The target is a primase-like DNA-binding domain-containing protein from Bacillales, possibly a single domain of it.

Target sequence: MVGDFIKDNIVRDQGHKTSHKDLYEKYVEYCKGENEEPCSKNKFGRVMKAFDCGANTNCRGVRMHKGIRLKNEQKG

Starting nanobody binder, numbered sequentially along the chain shown: EVQLLESGGGEVQPGGSLRLSCAASGFTFSDYSFSWYRQAPGKQREWVSHINIGGIIVYAESVKGRFTISRDNAKNTLYLQMSSLRAEDTAVYYCARFTITEDGVEVVWGQGTLVTVKP

Modelled complex:
């Protein structure tokens, strides 16, 4: 389901940052809309990394996915 | 011309095994990430597995432990080794060159190869 989420919802956007928490929440919503059970937040992170969409922790301890955004999110 | 050609599909009994191949041409295979997708009759195409340029691999939960994705950059070929096959694995299987762009995900699809697991 994560691969389907990425295909349908993710774009490259240089300079954009999206929190891991926000992405996972949208993935859970996507799964609910497909009547499917979401995988764990940790598994979601591993799949995102394999798709070259992985997160890093910034100096404040927040996991951020750099260079991608959700398709319907404003650039920015 | 960019092409992906799947092969290795066929009929198999439950618990059986098949190996799918995806021969790539028209681009530099080693520069790209690849997925396998499948589409069962009457259903939407669904993601199965992914392997990136660096060889990092992930699977959908429904196939983890039973399917193995691999790539051979020297032969420009992507593989899916399927084992412990079940009736719900019956589908047309597609290899996909997967690229995330500023305009969305660009996918180059193969023609598909049919896998039928007889009850």

Every structure and binding outcome described here comes from prediction rather than measurement.

The first candidate changes the binder's His50 to Trp, in CDR2, and it would seem that this leaves predicted affinity far lower. His50 rests against the target's Ala50 and Phe51 and hydrogen bonds to the backbone of that alanine. With tryptophan, no reliable complex emerges, plausibly because the larger ring neither fits nor reproduces the bond. The starting design remains the running best.

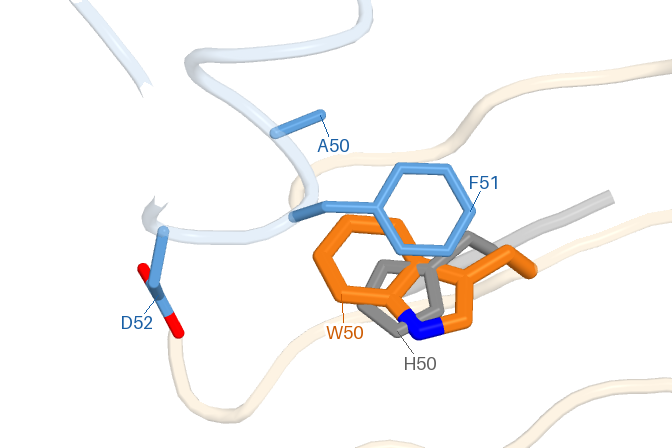
Binder His50 to Trp, with the old side chain in gray, the new one in orange and target Ala50, Phe51 and Asp52 in blue. Dashes in these pictures mark polar contacts in a single prediction; the description keeps to bonds found in a majority of the models.

Where the binder's CDR3 takes both Phe98 to Trp and Ile100 to Gln, modelled affinity falls steeply. Phe98 lies against target Ile6, Lys7 and Phe51, and Ile100 against target Ile10, Val11 and Arg12. The candidate cannot be placed with confidence and is dropped. Either added bulk or added polarity could disturb this largely nonpolar patch.

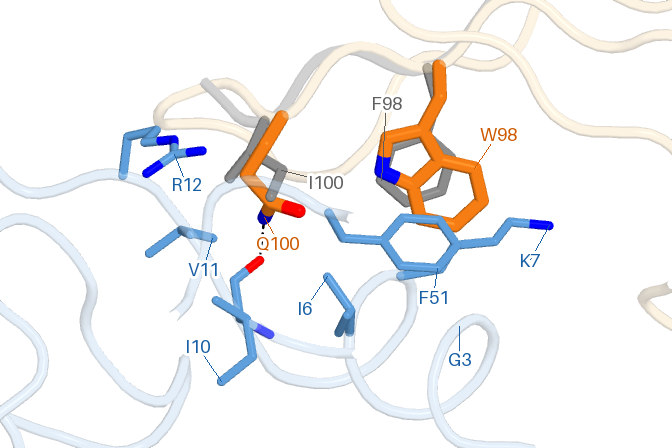
Binder Phe98 to Trp and Ile100 to Gln, near target Ile6, Lys7, Ile10, Val11, Arg12 and Phe51.

Made alone, the binder's Ile100 to Glu is predicted to be a strongly affinity-reducing change. Glutamate might be expected to pair with target Arg12, but no dependable binding mode is found. The likely cost is putting a charge against target Ile10 and Val11, where isoleucine supplies hydrocarbon. Ile100 stays.

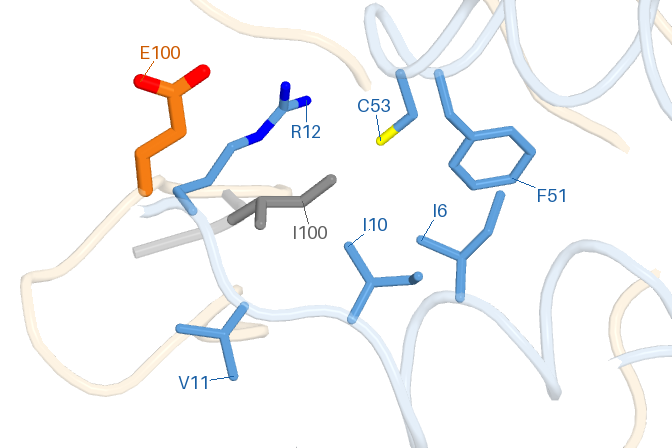
Binder Ile100 to Glu, among target Ile6, Ile10, Val11, Arg12, Phe51 and Cys53.

Changing Asn52 to Ile in CDR2 and Ile100 to Tyr in CDR3 is expected to leave the nanobody a much weaker binder. Its Asn52 hydrogen bonds to target Asp52 and the backbone of target Ala50, which an isoleucine side chain cannot do, while tyrosine may be too large for the space Ile100 fills. The complex is too uncertain to interpret, and neither change is kept.

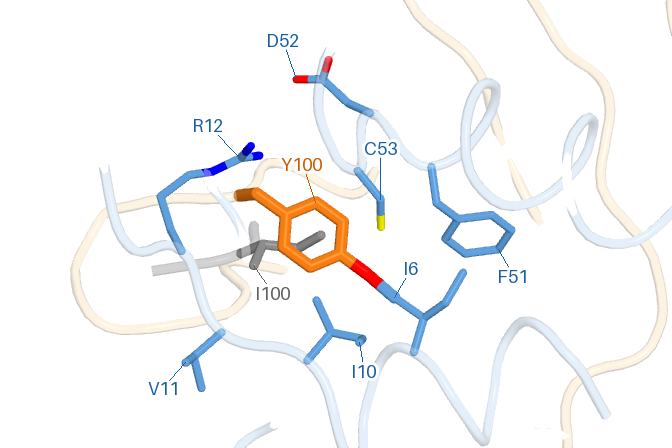
Binder Ile100 to Tyr, near target Ile6, Ile10, Val11, Arg12 and Phe51.

It would seem that the binder's Val58 to Trp, in CDR2, together with Phe98 to Met leaves computed affinity far lower. Val58 sits against Val47 and Ala50 on a target helix, where tryptophan may lack room, and methionine gives up the flat ring that meets target Phe51. Either could explain the absence of a credible complex, and the starting design stands.

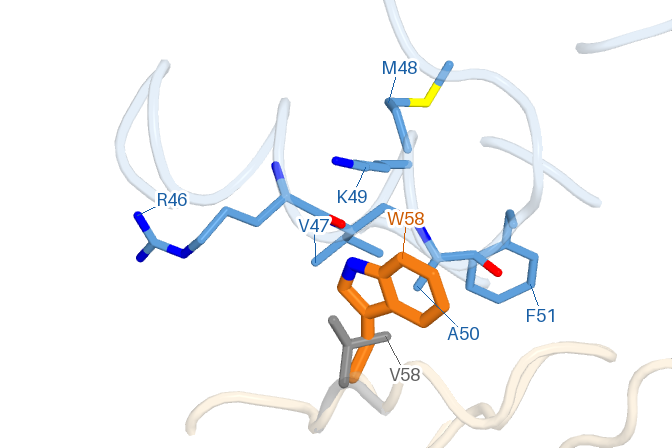
Binder Val58 to Trp, laid onto the earlier design's pose beside target Arg46 through Phe51.

Where Ile56 to Leu and Ile57 to Thr are made in CDR2, the binder's predicted affinity climbs. Ile56 touches only target Ala50, whereas leucine, branching farther from the backbone, also reaches target Lys49. Binder position 57 has no persistent target contact with either side chain. This comparison cannot divide the credit, and both changes enter the running best.

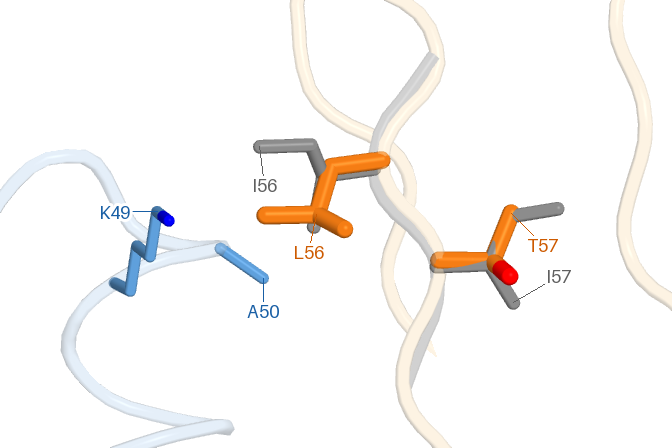
Binder Ile56 to Leu and Ile57 to Thr, with target Lys49 and Ala50.

Reverting the binder's Leu56 to Ile is, in the model, a roughly affinity-neutral change. The contact with target Lys49 disappears, as does the packing of binder His50 against target Ala50, at little apparent cost. This points to Thr57 as the likelier source of the preceding gain, although the contacts do not explain how. The running best keeps Leu56 and Thr57.

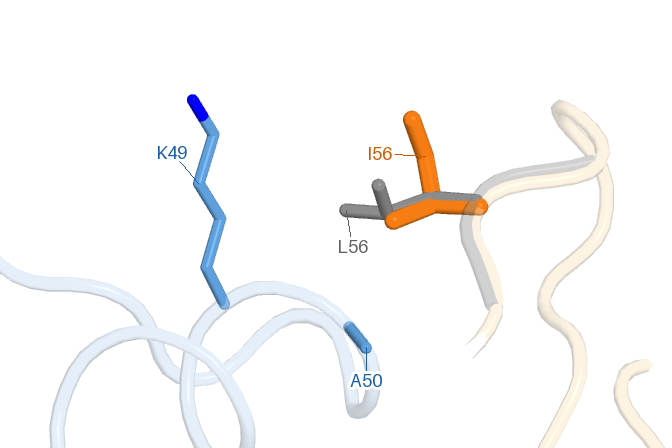
Binder Leu56 to Ile, with target Lys49 and Ala50.

Changing Leu56 to Val and, in CDR3, Val105 to Trp is predicted to make the nanobody a far weaker binder. Valine shortens the side chain that meets target Lys49 and Ala50, while tryptophan puts a large ring where Val105 touches target Lys7. Crowding is a reasonable suspicion, but no trustworthy pose results and neither change is isolated. Both are discarded.

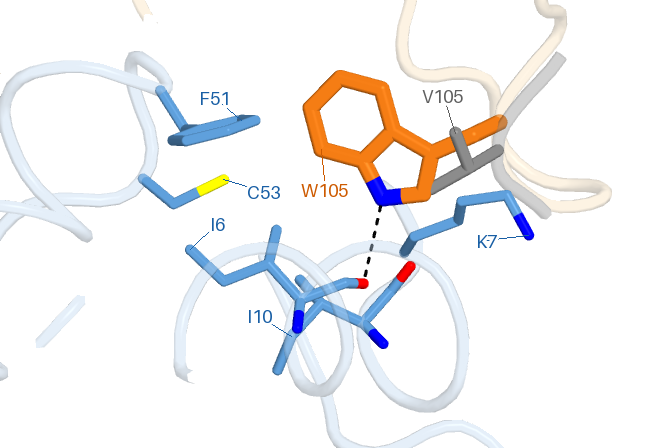
Binder Val105 to Trp, near target Ile6, Lys7, Ile10, Phe51 and Cys53.

It would seem that pairing the binder's His50 to Trp with Val58 to Leu leaves modelled affinity much lower. Both enlarge side chains facing the target helix that bears Val47, Ala50 and Phe51, and the candidate finds no convincing placement. Since Trp50 is already damaging alone, this rejected pair says little about leucine.

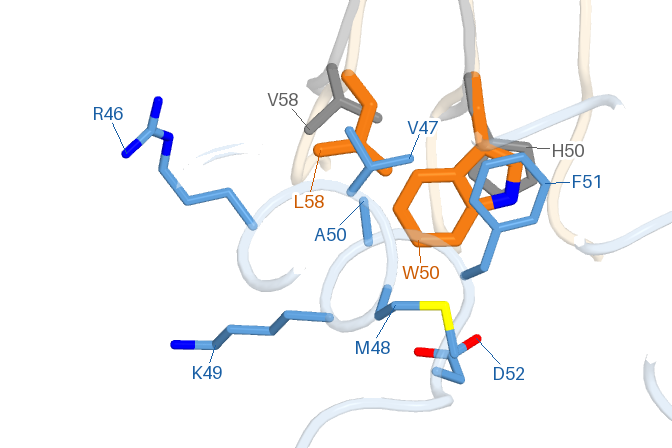
Binder His50 to Trp and Val58 to Leu, laid onto the earlier design's pose beside target Arg46 through Asp52.

Where Ser33 to Tyr in CDR1 accompanies Val105 to Tyr, the binder's computed affinity drops. Tyr33 leans on target Asp52, which serine only grazes. Tyr105 keeps the contact with target Lys7, adds Ile6 and Phe51, and hydrogen bonds to the Phe51 backbone. However, binder Phe98 loses target Ile6, binder Ile100 loses target Ile10, and binder Asn52 trades its hydrogen bond to target Ala50 for simple packing. The new rings may displace better contacts than they supply, and neither is kept.

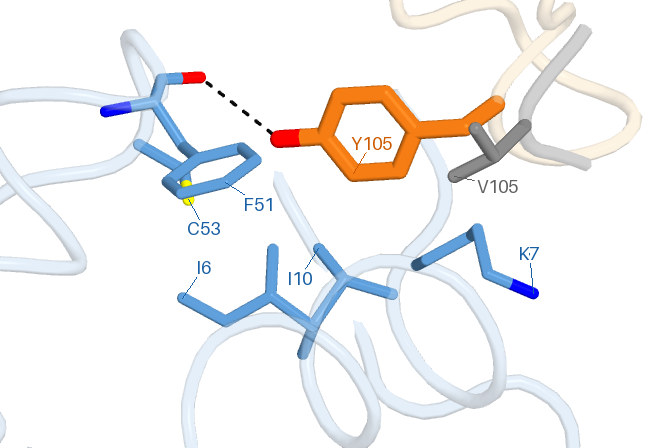
Binder Val105 to Tyr, near target Ile6, Lys7, Ile10, Phe51 and Cys53.

On its own, the binder's Val58 to Phe is a sharply affinity-reducing change in the prediction. Valine fits against target Val47 and Ala50, whereas phenylalanine yields no well-defined complex and is set aside. Both are hydrophobic, so size or shape is the probable cause, consistent with the earlier candidate carrying Trp58.

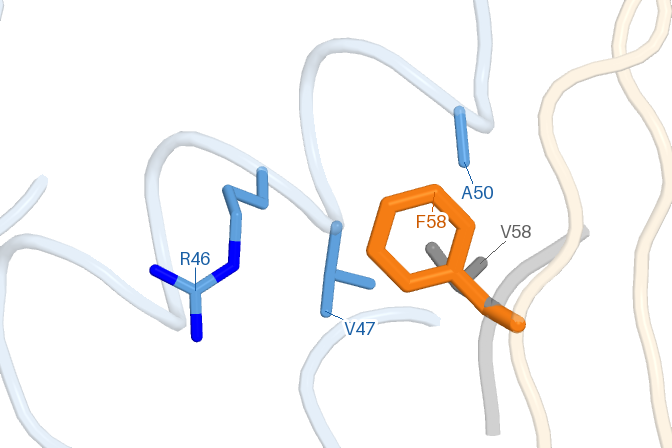
Binder Val58 to Phe, facing target Arg46, Val47 and Ala50.

Changing Glu102 to Ser and Val105 to Thr in CDR3 is expected to leave the nanobody about as good a binder. Glu102 lies against target Arg12, while serine only brushes that residue and Val11. Thr105 still touches target Lys7 and adds a hydrogen bond to its backbone, but binder Asn52 loses its bond to target Ala50. These effects may cancel or may each be small. The running best is unchanged.

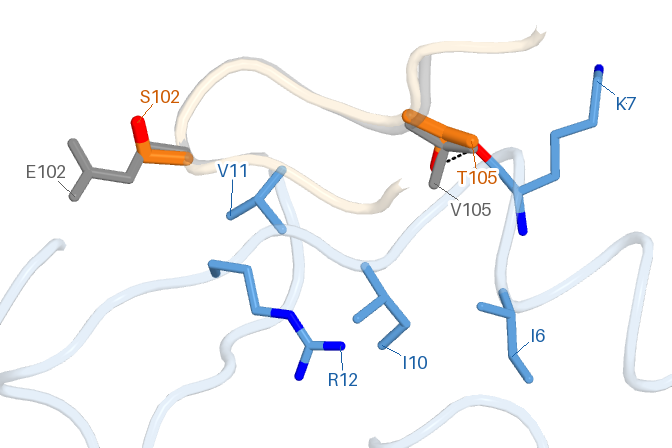
Binder Glu102 to Ser and Val105 to Thr, with target Ile6, Lys7, Ile10, Val11 and Arg12.

It would seem that the binder's Val105 to Ala leaves predicted affinity higher. Alanine still reaches target Lys7, and the backbone of binder Ile100 gains a hydrogen bond to target Arg12, although binder Asn52 loses its bond to target Ala50. A smaller side chain may let CDR3 settle more comfortably, which fits the neutral candidate with valine-sized threonine and the poorer ones with aromatic rings here. Ala105 joins the running best.

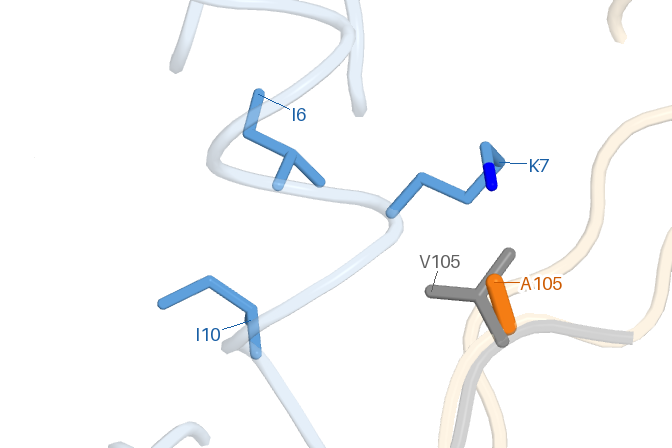
Binder Val105 to Ala, beside target Ile6, Lys7 and Ile10.

Where Thr101 to Tyr and Glu102 to Tyr are made in CDR3, the binder's modelled affinity declines. Position 101 keeps its backbone-to-backbone hydrogen bond with target Arg12, but Tyr102 merely skims target Val11, Arg12 and Arg69, where glutamate rests against the arginine. Binder Ile100 also loses its contact with target Ile6 and its backbone bond to Arg12. The pair appears to loosen the loop's hold on the target strand and is not retained.

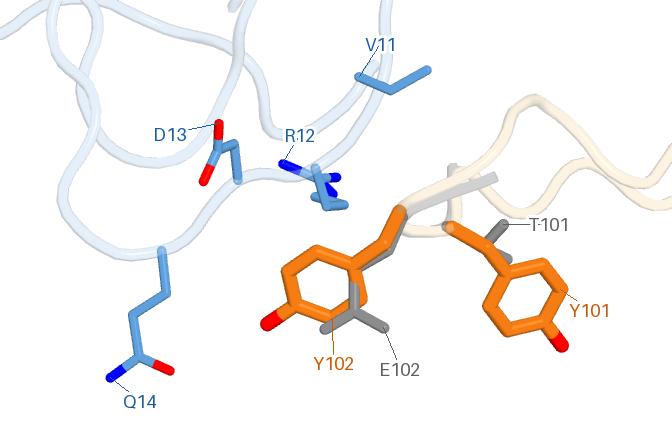
Binder Thr101 to Tyr and Glu102 to Tyr, along target Val11, Arg12, Asp13 and Gln14.

For the binder in complex with the target, Val58 to Ala is computed to be an affinity-enhancing change. Alanine keeps the contact with target Val47 and gives up Ala50. Nearby, binder Asn52 regains its hydrogen bond to the target's Ala50 backbone and both touches and hydrogen bonds to target Asp52. Less bulk may let CDR2 seat better against the helix, in keeping with the phenylalanine result. Ala58 is carried forward.

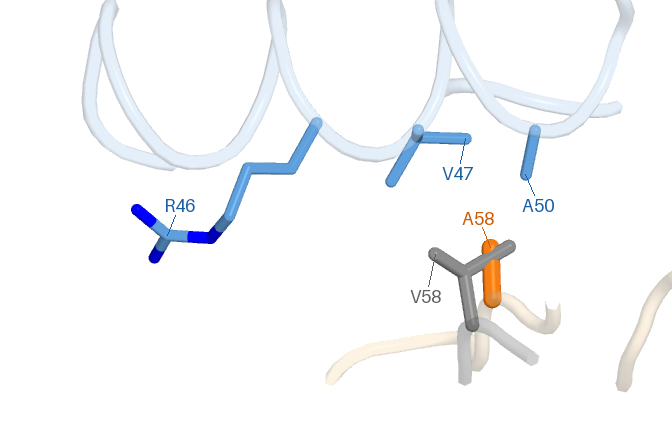
Binder Val58 to Ala, facing target Arg46, Val47 and Ala50.

Changing His50 to Met and Asn52 to Tyr is predicted to leave the nanobody a much weaker binder. The pair removes both the ring touching target Phe51 and the compact amide bonded to target Ala50 and Asp52, and the complex can no longer be modelled reliably. Either loss could be responsible, so the running best keeps both residues.

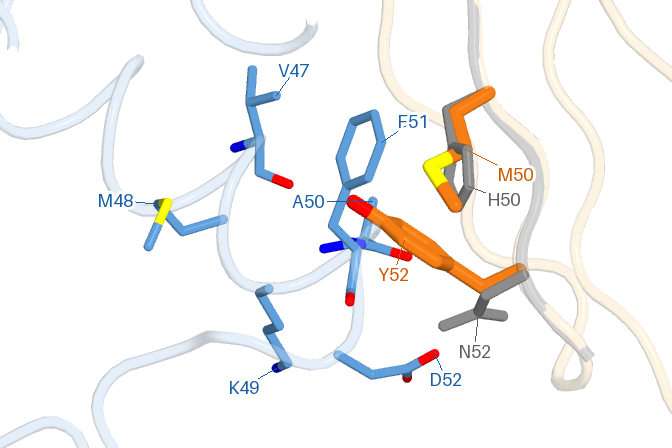
Binder His50 to Met and Asn52 to Tyr, laid onto the earlier design's pose beside target Val47 through Asp52.

It would seem that the binder's Gly104 to Glu, in CDR3, leaves predicted affinity about where it was. Glycine has only glancing contact with target Ile10, Val11 and Lys71, and glutamate with the latter two. No salt bridge to the lysine appears, suggesting that the charge stays at the edge of the interface. Gly104 is retained.

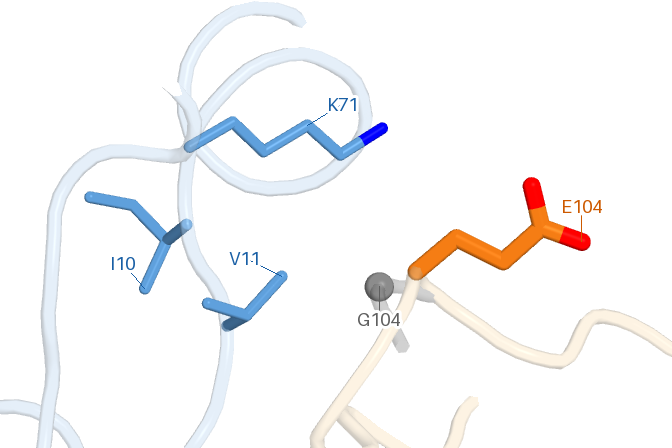
Binder Gly104 to Glu, near target Ile10, Val11 and Lys71.

The best design overall combines Ile56 to Leu, Ile57 to Thr, Val58 to Ala and Val105 to Ala. It is predicted to bind far better than the starting nanobody, with a confidently modelled interface.

Final sequence: EVQLLESGGGEVQPGGSLRLSCAASGFTFSDYSFSWYRQAPGKQREWVSHINIGGLTAYAESVKGRFTISRDNAKNTLYLQMSSLRAEDTAVYYCARFTITEDGAEVVWGQGTLVTVKP

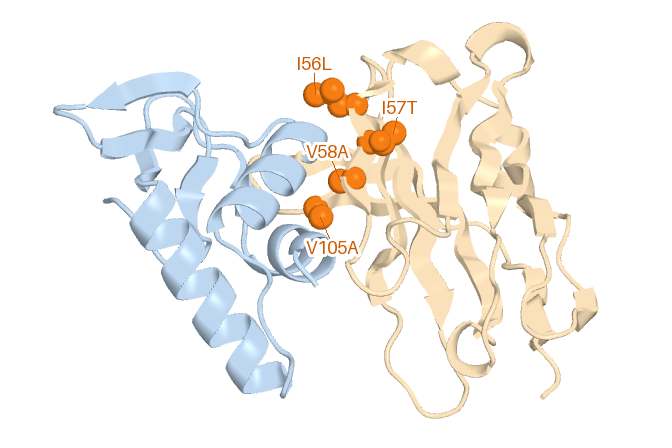
The whole final complex, with the target in pale blue, the binder in pale orange and the side chains that differ from the start as orange spheres.

The predictions favor a binder that covers target Ile6, Ile10, Val11 and Phe51 with hydrophobic side chains, here Phe98 and Ile100, while the backbone at binder position 101 hydrogen bonds to target Arg12. In CDR2 they favor keeping His50 against target Phe51 and the small, polar Asn52 bonded to target Ala50 and Asp52. Other contacts are present but untested: binder Trp47 meets target Gly3, Val47 and Phe51, binder Tyr37, Val107 and Trp109 surround target Lys7, and binder Glu61 forms a salt bridge with target Lys43.

Around this core, the predictions favor small side chains, with alanine preferred at binder positions 58 and 105. Leucine and isoleucine serve about equally at 56, and threonine appears helpful at 57 without steady target contact. The clearest things to avoid are tryptophan at 50, an aromatic ring at 58 and a negative charge at 100. Aromatic residues at 105 and tyrosines at 101 and 102 are also disfavored, though only on the evidence of paired changes. Against this target, making room for existing contacts is predicted to help more than adding bulk to reach new ones.